# Reshaping a minibinder against a DUF1259 protein

The starting design was a 77-residue minibinder that rested its second and third helices, and the loop between them, on a DUF1259 domain-containing protein from Bacillota.

Target sequence: MSNSHSHCKSNSLCKEFAKILGAEIITSNKRVCAVAFTRNIRARILGRRTRSPLALSALFSFDIRSMDESGNALNLGETVILENEINDFITALRKEGILVTALHNHWLFDRPRLMYIHFESIDKPLDFAKKVARALRVLSVSQGQS

Starting design: GREGFKRDFLAFYEAFTKKYPEAEGVLRFFLRTMERGGDPISDEEFRRDFRDFLIFAERFLSPEQMRELRAFLDRYQ

Folding the sequences together gives this model.
């Protein structure tokens, strides 16, 4: 009973985390919730069109085992962004108190240039999700919108 | 190159996720990504994107699960 109840609560939290971020659940288990979406960027790598999540995803997670008594957990994010979005996105994340930890490219021969930004915080997972969702608004509105 | 990858992928997906229910989220994410683009996608493009996706999927799946995914892909090389 208690084990089933704990599993249901964790699954419910991950579903709400995904909902706030507009993302699909990738993994939801006793250790981690990981969710992702892809950005609708028409990108080429080595001259070939790619739709792959490897190139175009935004991925977010929280570590359930790191959650303390106040409900704060380790939250991680990594997001593909365009060069002209970098500074506004950094500003938006920093305004929410989220630490930006890496910014780099993955591919040498891409068009447009695909950059990858990583960020982290200790927050209640749903607070992190809301903060990131607000920050994501500075990116192109084409995040899977038709 | 082999034709029919997209058609056969759906049957494979159903059997694979039945065998490994915990892997459903990863593969559903791939399918939703391919559908979200809106443009028609060829068998070759779909197969190529799946190959690239396996690098992403390795972060979340077991070696056994990955071996089965690669084996399926290899049938269409």
């Amino acid at each position: 009973m208690s084990n089933s109840h704990s599993h249901c609560k964790s699954n419910s939290l991950c579903k709400e985390f995904a909902k706030i971020l507009g993302a699909e659940i990738i993994t939801s288990n006793k250790r981690v919730c990981a969710v992702a979406f892809t950005r609708n960027i028409r990108a080429r790598i080595l001259g070939r069109r790619t739709r792959s999540p490897l190139a175009l995803s935004a991925l977010f997670s929280f570590d359930i085992r790191s959650m303390d008594e106040s409900g704060n957990a380790l939250n991680l994010g990594e997001t593909v962004i365009l060069e002209n979005e970098i500074n506004d996105f950094i500003t938006a994340l920093r305004k929410e108190g989220i630490l930006v930890t890496a910014l780099h490219n993955h591919w040498l021969f891409d068009r447009p240039r695909l950059m990858y930004i990583h960020f982290e915080s200790i927050d209640k997972p749903l607070d992190f999700a809301k903060k990131v969702a607000r920050a994501l608004r500075v990116l192109s509105v084409s995040q899977g919108q038709s | 190159g082999r034709e029919g990858f997209k058609r056969d992928f759906l049957a494979f997906y159903e059997a694979f996720t039945k065998k490994y229910p915990e892997a459903e989220g990863v593969l559903r994410f791939f399918l939703r990504t391919m559908e979200r683009g809106g443009d028609p996608i060829s068998d070759e493009e779909f197969r190529r994107d799946f190959r690239d996706f396996l690098i992403f999927a390795e972060r979340f799946l077991s070696p056994e699960q990955m071996r089965e995914l690669r084996a399926f892909l290899d049938r269409y090389q």

The binder's Phe29, Phe53, Phe56 and Phe60 covered a largely nonpolar patch that included target Ile26, Pro53, Leu54 and Leu59. Nearby, the binder's Asp39 formed salt bridges with target Arg42, Arg49 and Arg51. Below, residues belong to the binder unless marked as the target's.

All structures and effects on binding were computed, and none was measured. Each round was built on the best design so far, called the current lead.

## Round 1: Ile41Thr/Arg48Glu/Phe53Tyr/Phe56Leu

Ile41, in the loop, lay against target Arg51. In helix 3, Arg48 hydrogen-bonded to the backbone of target Arg49 but sat near the like-charged target Arg48, while Phe53 and Phe56 covered target Pro53 and Leu54, respectively.

This variant was predicted to be by far the weaker binder. It could not be placed reliably on the target, so no contacts could explain the loss.

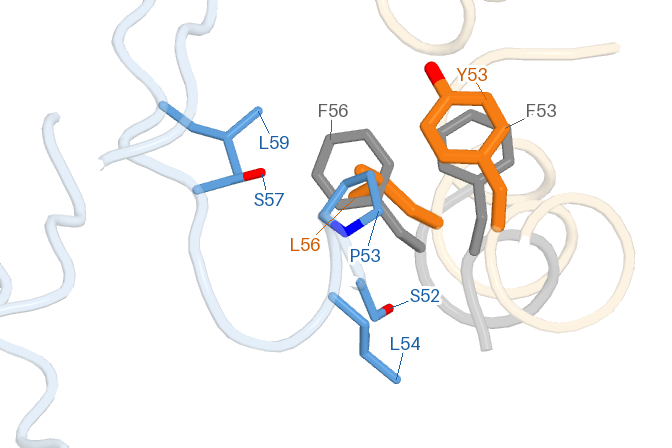
Phe56Leu and Phe53Tyr near target Pro53 and Leu54, with old side chains gray, new ones orange and target residues blue. In every panel, a dashed line is a polar contact in that particular model; a bond that most other predictions lack is treated as absent in the text.

## Round 2: Asp49Asn

Asp49, in helix 3, only grazed the target loop at Thr50, Arg51 and Ser52.

With this replacement, the binder was predicted to grip much more tightly, and it became the current lead. Asn49 nestled against target Arg51 and Ser52 and hydrogen-bonded to their backbone, while the backbones of Asp39 and Pro40 gained bonds to target Arg51. An amide can donate hydrogen bonds, which a charged carboxylate cannot, and this probably suited the exposed target backbone.

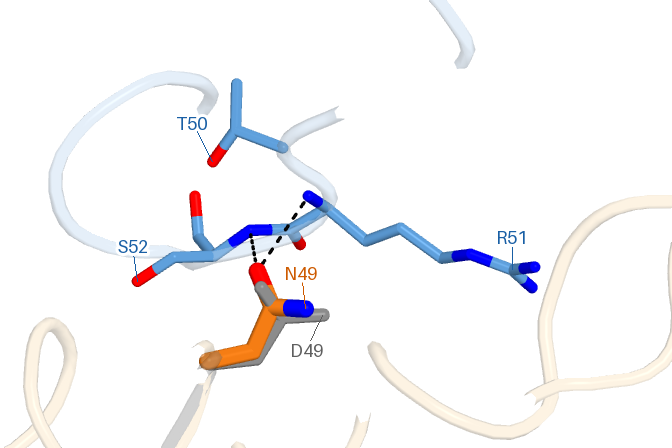
Asp49Asn beside target Thr50, Arg51 and Ser52.

## Round 3: Asp39Glu/Ile41Tyr/Phe60Trp

Asp39 paired with target Arg42 and Arg49, and its backbone bonded to target Arg51, which Ile41 also touched. Phe60, in helix 3, covered target Ile26 and Leu59.

The variant bound far worse in the model. Trp60 reached additional target residues, Thr27 and Ala34, and Glu39 kept the salt bridges, but both Glu39 and Asn49 lost their hold on target Arg51. Larger loop residues may have disturbed that fit.

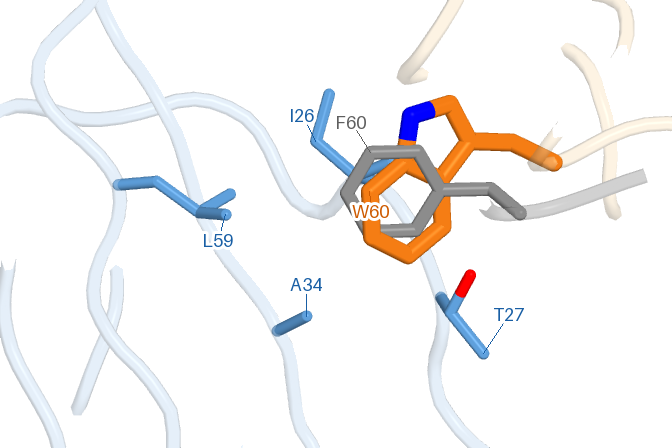
Phe60Trp among target Ile26, Thr27, Ala34 and Leu59.

## Round 4: Arg32Lys/Thr33Asn/Glu44Ala/Asn49Glu

In helix 2, Arg32 paired with target Glu24, and Thr33 touched target Thr38 and Pro53. Glu44 brushed target Arg48, and Asn49 held the backbone of target Arg51 and Ser52.

Predicted affinity fell sharply. Lys32 and Glu49 kept their predecessors' partners, Asn33 added a hydrogen bond to target Thr38, and Ala44 lost touch. These contacts did not explain the drop, although an acid at 49 had also fared worse in the starting design.

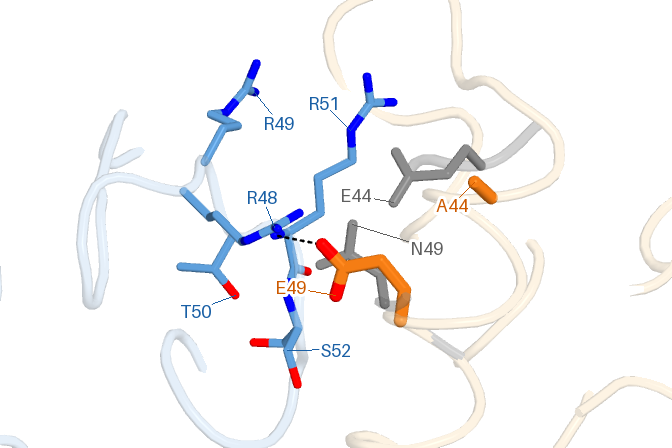
Asn49Glu and Glu44Ala along the target loop from Arg48 to Ser52.

## Round 5: Asp39Leu/Phe56Trp/Phe60Leu

Asp39 supplied salt bridges to target Arg42 and Arg49. Phe56 lay over target Pro53 and Leu54, and Phe60 over target Ile26 and Leu59.

The complex was expected to form much less readily. Trp56 spread further and hydrogen-bonded to target Ser57, but Leu39 could form no salt bridges and Leu60 made only glancing contact. Those losses plausibly outweighed anything the larger ring offered.

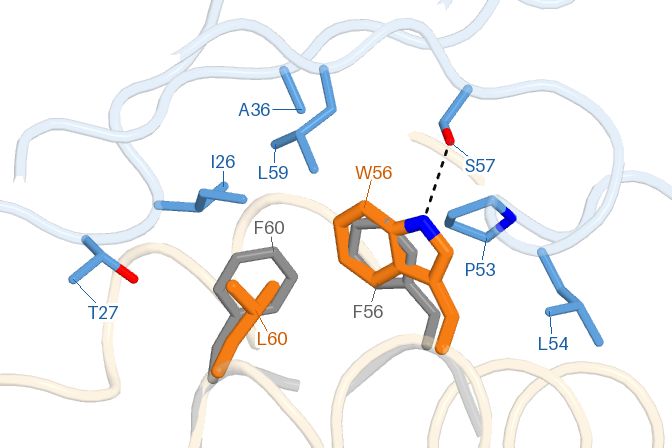
Phe56Trp and Phe60Leu near target Ile26, Pro53, Leu54, Ser57 and Leu59.

## Round 6: Val26Gly/Arg28Lys/Thr33Phe/Asp39Tyr

Along helix 2, Val26 touched target Ile26, Arg28 paired with target Glu24, and Thr33 met target Thr38 and Pro53. Asp39 engaged the target's arginines.

This variant came out as a much weaker predicted binder, with no dependable placement. A helix-loosening glycine, bulk at 33 or the lost charge at 39 could each have contributed.

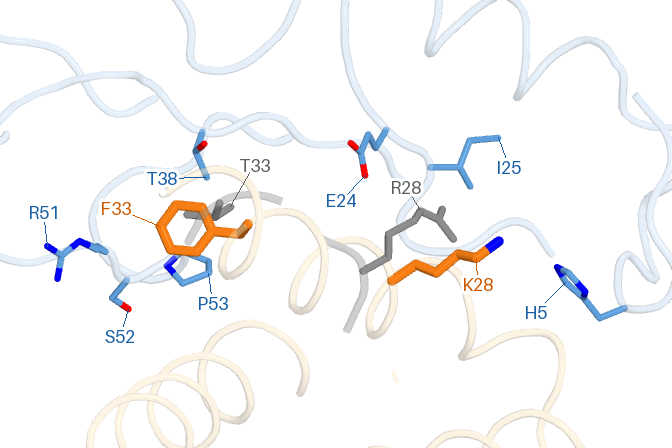
Thr33Phe and Arg28Lys near target Glu24, Thr38 and Pro53.

## Round 7: Thr33Ala/Met34Gln/Arg36Gln/Arg48Tyr

Thr33 touched target Thr38 and Pro53, and Met34 leaned on target Arg51. Arg36, in the loop, bonded to target Thr38 and touched target Asn40, while Arg48 still faced the target's own Arg48.

The modelled grip tightened, and this variant became the current lead. Ala33 stayed against target Pro53, Gln34 and Gln36 made backbone hydrogen bonds with target Arg51, and Tyr48 bonded to the backbone of target Arg49. Removing two positive charges near an arginine-rich surface may have helped, but this round could not apportion the credit.

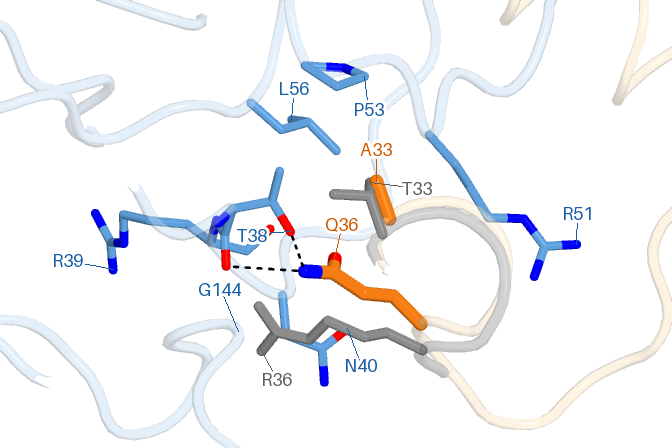
Arg36Gln and Thr33Ala near target Thr38, Asn40, Arg51 and Pro53.

## Round 8: Phe29Leu/Glu35Gln/Ile41Val

Phe29, in helix 2, spanned target Ile26, Ala36, Phe37, Thr38, Pro53 and Ser57. Glu35 only skimmed target Arg51, whereas Ile41 rested on it.

The variant was predicted to bind better and took over as the current lead. Leu29 kept all of the ring's partners except target Ser57, and Gln35 and Val41 scarcely reached target Arg51. No new contact explained the gain, though smaller side chains may have let the surfaces settle together.

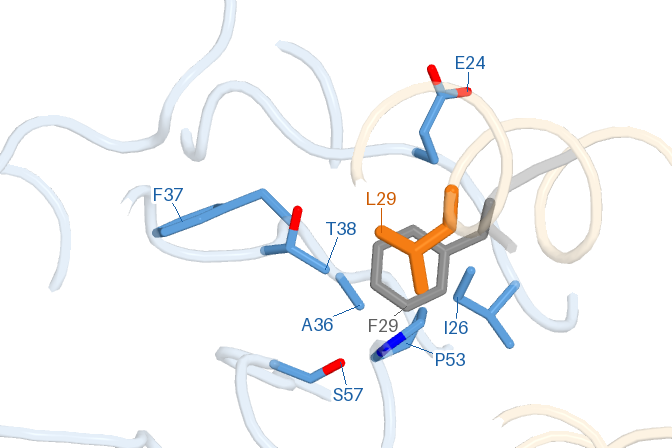
Phe29Leu against target Ile26, Ala36, Phe37, Thr38 and Pro53.

## Round 9: Leu29Thr/Glu45Asp/Phe53Leu

Leu29 filled the patch between target Ile26 and Pro53. Glu45, in helix 3, paired with target Arg51, and Phe53 covered target Pro53 while its backbone bonded to target Ser52.

Computed affinity declined steeply, and no reliable binding arrangement emerged. All three side chains had shrunk, possibly leaving too little nonpolar surface and too short a reach for the salt bridge.

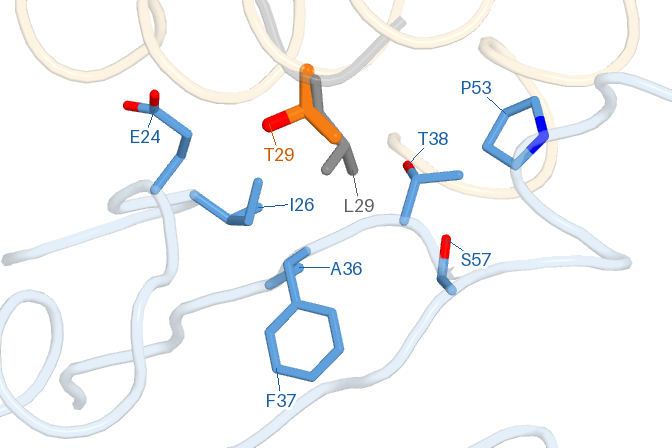
Leu29Thr near target Ile26, Ala36, Thr38 and Pro53.

## Round 10: Glu22Asp/Leu29Glu/Phe53Tyr/Arg59Glu

Glu22 grazed target Ile26, Leu29 and Phe53 shared target Pro53, and Arg59, in helix 3, paired with target Glu78.

The complex was predicted to form far less readily. Glu29 hydrogen-bonded to target Thr38 but left target Ile26, Ala36 and Pro53. Tyr53 lost the backbone bond to target Ser52, and Asp22 and Glu59 made no lasting contact. A charge on the nonpolar patch and a broken salt bridge were both likely costs.

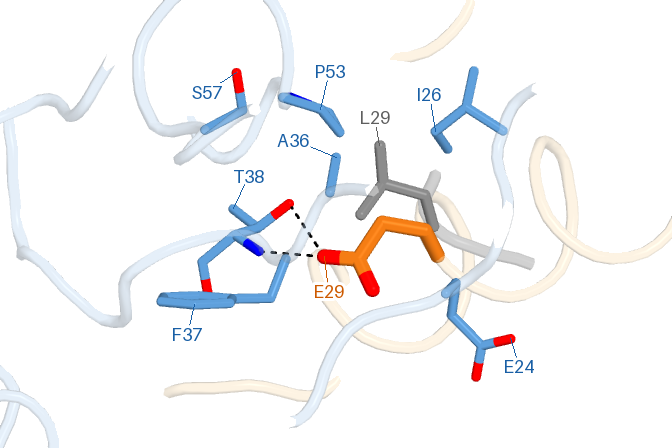
Leu29Glu near target Glu24, Ile26, Phe37 and Thr38.

## Round 11: Tyr48Val/Phe53Tyr/Phe56Val

Tyr48 lay along target Arg48 and bonded to the backbone of target Arg49. Phe53 covered target Pro53, and Phe56 touched target Pro53, Leu54 and Ser57.

This variant was much the weaker binder by prediction. Tyr53 stayed on target Pro53, but neither valine kept a steady contact, and Asn49 let go of target Arg51. Valine was probably too short to stand in for either ring.

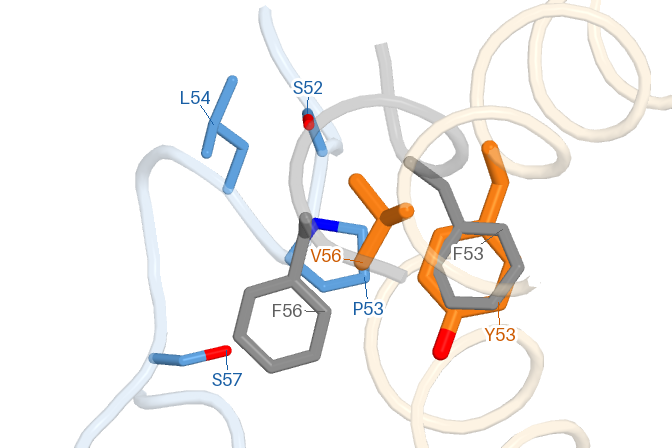
Phe56Val and Phe53Tyr near target Ser52, Pro53, Leu54 and Ser57.

## Round 12: Ala33Thr

In the current lead, Ala33 sat against target Thr38. This replacement restored the starting residue.

The predicted grip loosened greatly. Thr33 added contacts with target Arg51 and Pro53, but Gln34 lost its bonds to target Arg51 and Leu29 came off target Ile26. The branched side chain apparently displaced its neighbors, suggesting that alanine had contributed in round 7.

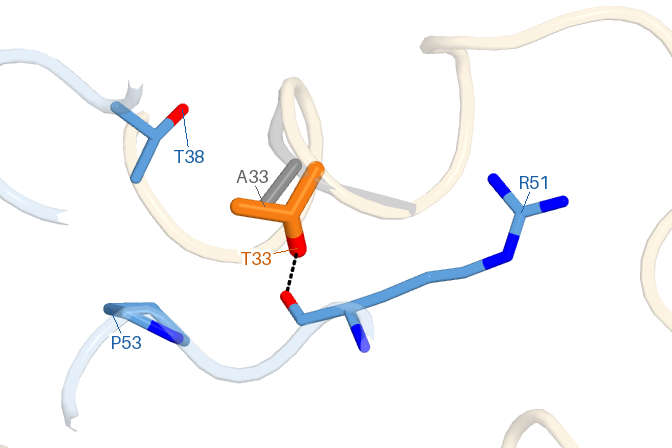
Ala33Thr among target Thr38, Arg51 and Pro53.

## Round 13: Phe60Trp

Phe60 covered target Ile26 and Leu59, and this time it was replaced alone.

The variant bound about equally well in the model, so the current lead stayed. Trp60 again extended to target Thr27 and Ala34, apparently without benefit. This pointed to the loop replacements as the likelier cause of the loss in round 3.

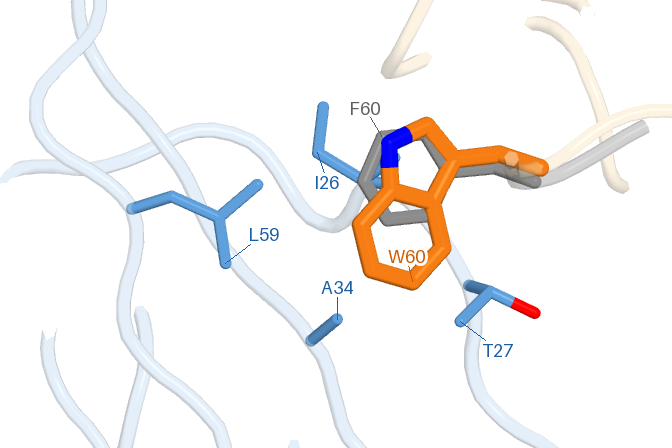
Phe60Trp beside target Ile26, Thr27, Ala34 and Leu59.

## Round 14: Phe56Tyr

Phe56 rested on target Pro53, Leu54 and Ser57.

Predicted affinity was essentially unchanged, and phenylalanine was retained. Tyr56 kept those contacts and added a hydrogen bond to target Ser57. That bond may only have repaid the cost of taking the hydroxyl out of water.

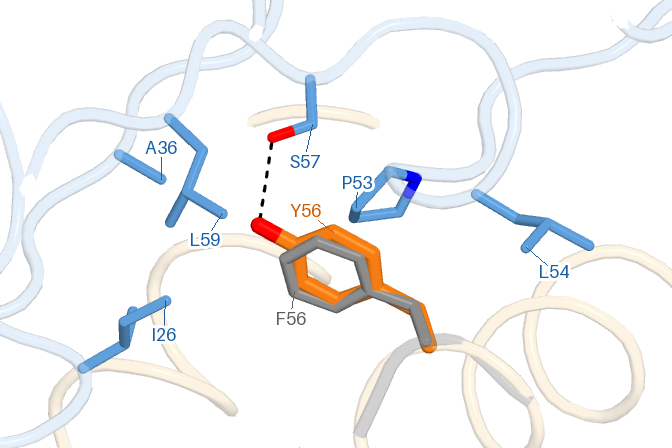
Phe56Tyr near target Pro53, Leu54 and Ser57.

## Round 15: Arg28Tyr/Ala33Gly/Tyr48Glu/Ile55Lys

Arg28 paired with target Glu24, and Ala33 touched target Thr38. Tyr48 engaged target Arg48 and Arg49, while Ile55, in helix 3, leaned on target Leu54.

The complex was expected to form much less readily, and its geometry was too uncertain to interpret. Losing a salt bridge, putting glycine in a helix and placing lysine beside a leucine were all possible causes.

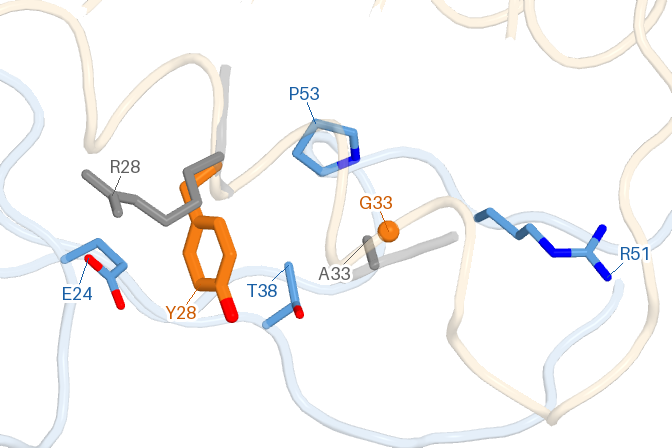
Ala33Gly and Arg28Tyr near target Glu24, Thr38 and Pro53.

## Round 16: Gln36Phe

Gln36 hydrogen-bonded to target Thr38 and the backbone of target Arg39, touched target Asn40, and bonded through its own backbone to target Arg51.

This variant was predicted to be a far weaker binder. Phe36 lay against the same stretch but kept only the backbone bond, and Leu29, Ala33 and Gln34 each lost contacts. The site seemed to need polar partners, which a phenyl ring cannot supply.

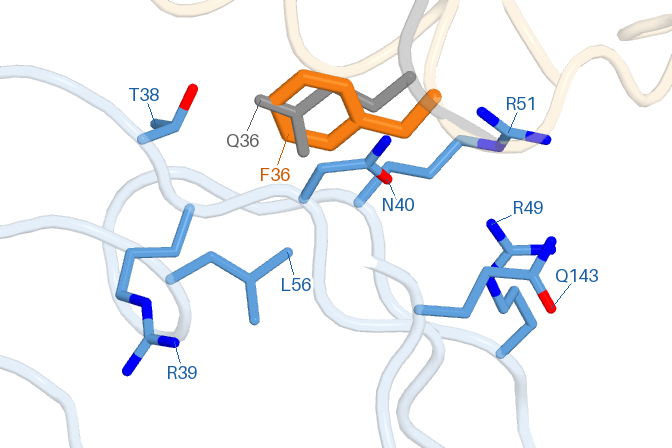
Gln36Phe beside target Thr38, Arg39, Asn40 and Arg51.

## Round 17: Arg28Asn/Val41Ile/Glu45Leu

Arg28 and Glu45 formed salt bridges with target Glu24 and Arg51, respectively, and Val41 lightly brushed the latter.

The modelled grip loosened. Asn28 still touched target Glu24, Ile41 rested on target Arg51, and Leu45 met target Arg49. Both salt bridges were gone, along with several backbone bonds from the binder's loop, and the added packing probably could not compensate.

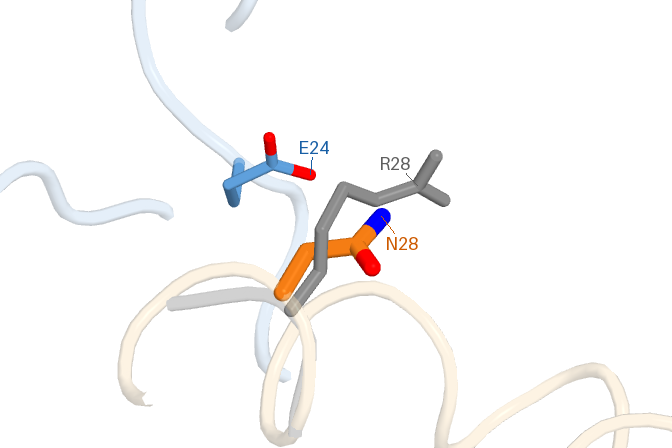
Arg28Asn beside target Glu24.

## Round 18: Gln36Arg/Glu45Ala/Tyr48Gln/Asn49Glu

Gln36 bonded to target Thr38 and Arg39, Glu45 and Asn49 held target Arg51, and Tyr48 engaged target Arg48 and Arg49.

The variant was predicted to bind far worse. Arg36 and Glu49 still made hydrogen bonds, but Ala45 and Gln48 lost contact. Gln34's bonds and Asp39's salt bridge to target Arg51 also disappeared, suggesting that the network around that residue had frayed.

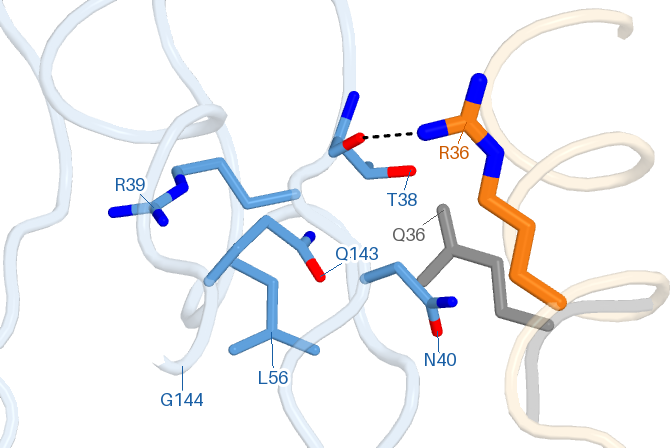
Gln36Arg near target Thr38, Arg39 and Asn40.

## What the target wants from a binder

The best design was that of round 8, carrying Phe29Leu/Thr33Ala/Met34Gln/Glu35Gln/Arg36Gln/Ile41Val/Arg48Tyr/Asp49Asn. It had a confidently modelled interface and was predicted to bind far better than the start.

Final design: GREGFKRDFLAFYEAFTKKYPEAEGVLRLFLRAQQQGGDPVSDEEFRYNFRDFLIFAERFLSPEQMRELRAFLDRYQ

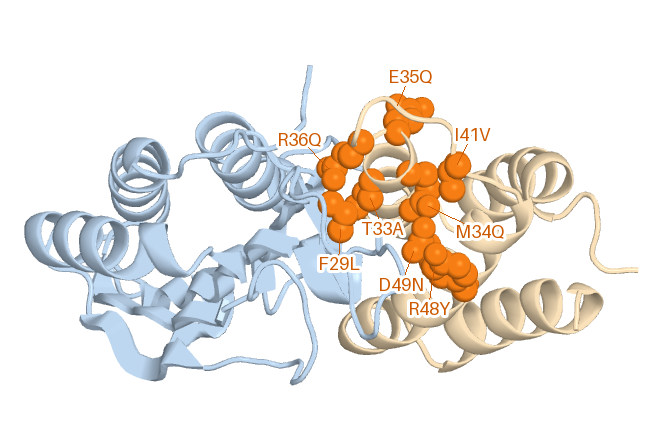
The whole final complex, with the target pale blue, the binder pale orange and side chains that differ from the start as orange spheres.

The predictions favored surrounding target Arg51 with polar partners: Asn49, Gln34 and the binder's loop backbone for hydrogen bonds, and Asp39 and Glu45 for salt bridges. Single replacements gave the firmest support, for asparagine over aspartate at 49, small alanine over threonine at 33, and polar glutamine over phenylalanine at 36.

Over the patch around target Ile26, Pro53 and Leu54, they favored leucine at 29 and aromatic rings at 53, 56 and 60, with no advantage from Tyr56 or Trp60. The best design also used Tyr48 beside the target's arginines, Arg28 and Arg32 against target Glu24, and Arg59 against target Glu78, though these were never tested singly.

The predictions disfavored combinations that put polar residues at 29, shrank the rings, restored an acid at 49 or removed salt bridges. Extra contacts did not in themselves improve predicted binding, especially when they came at the expense of the network around target Arg51.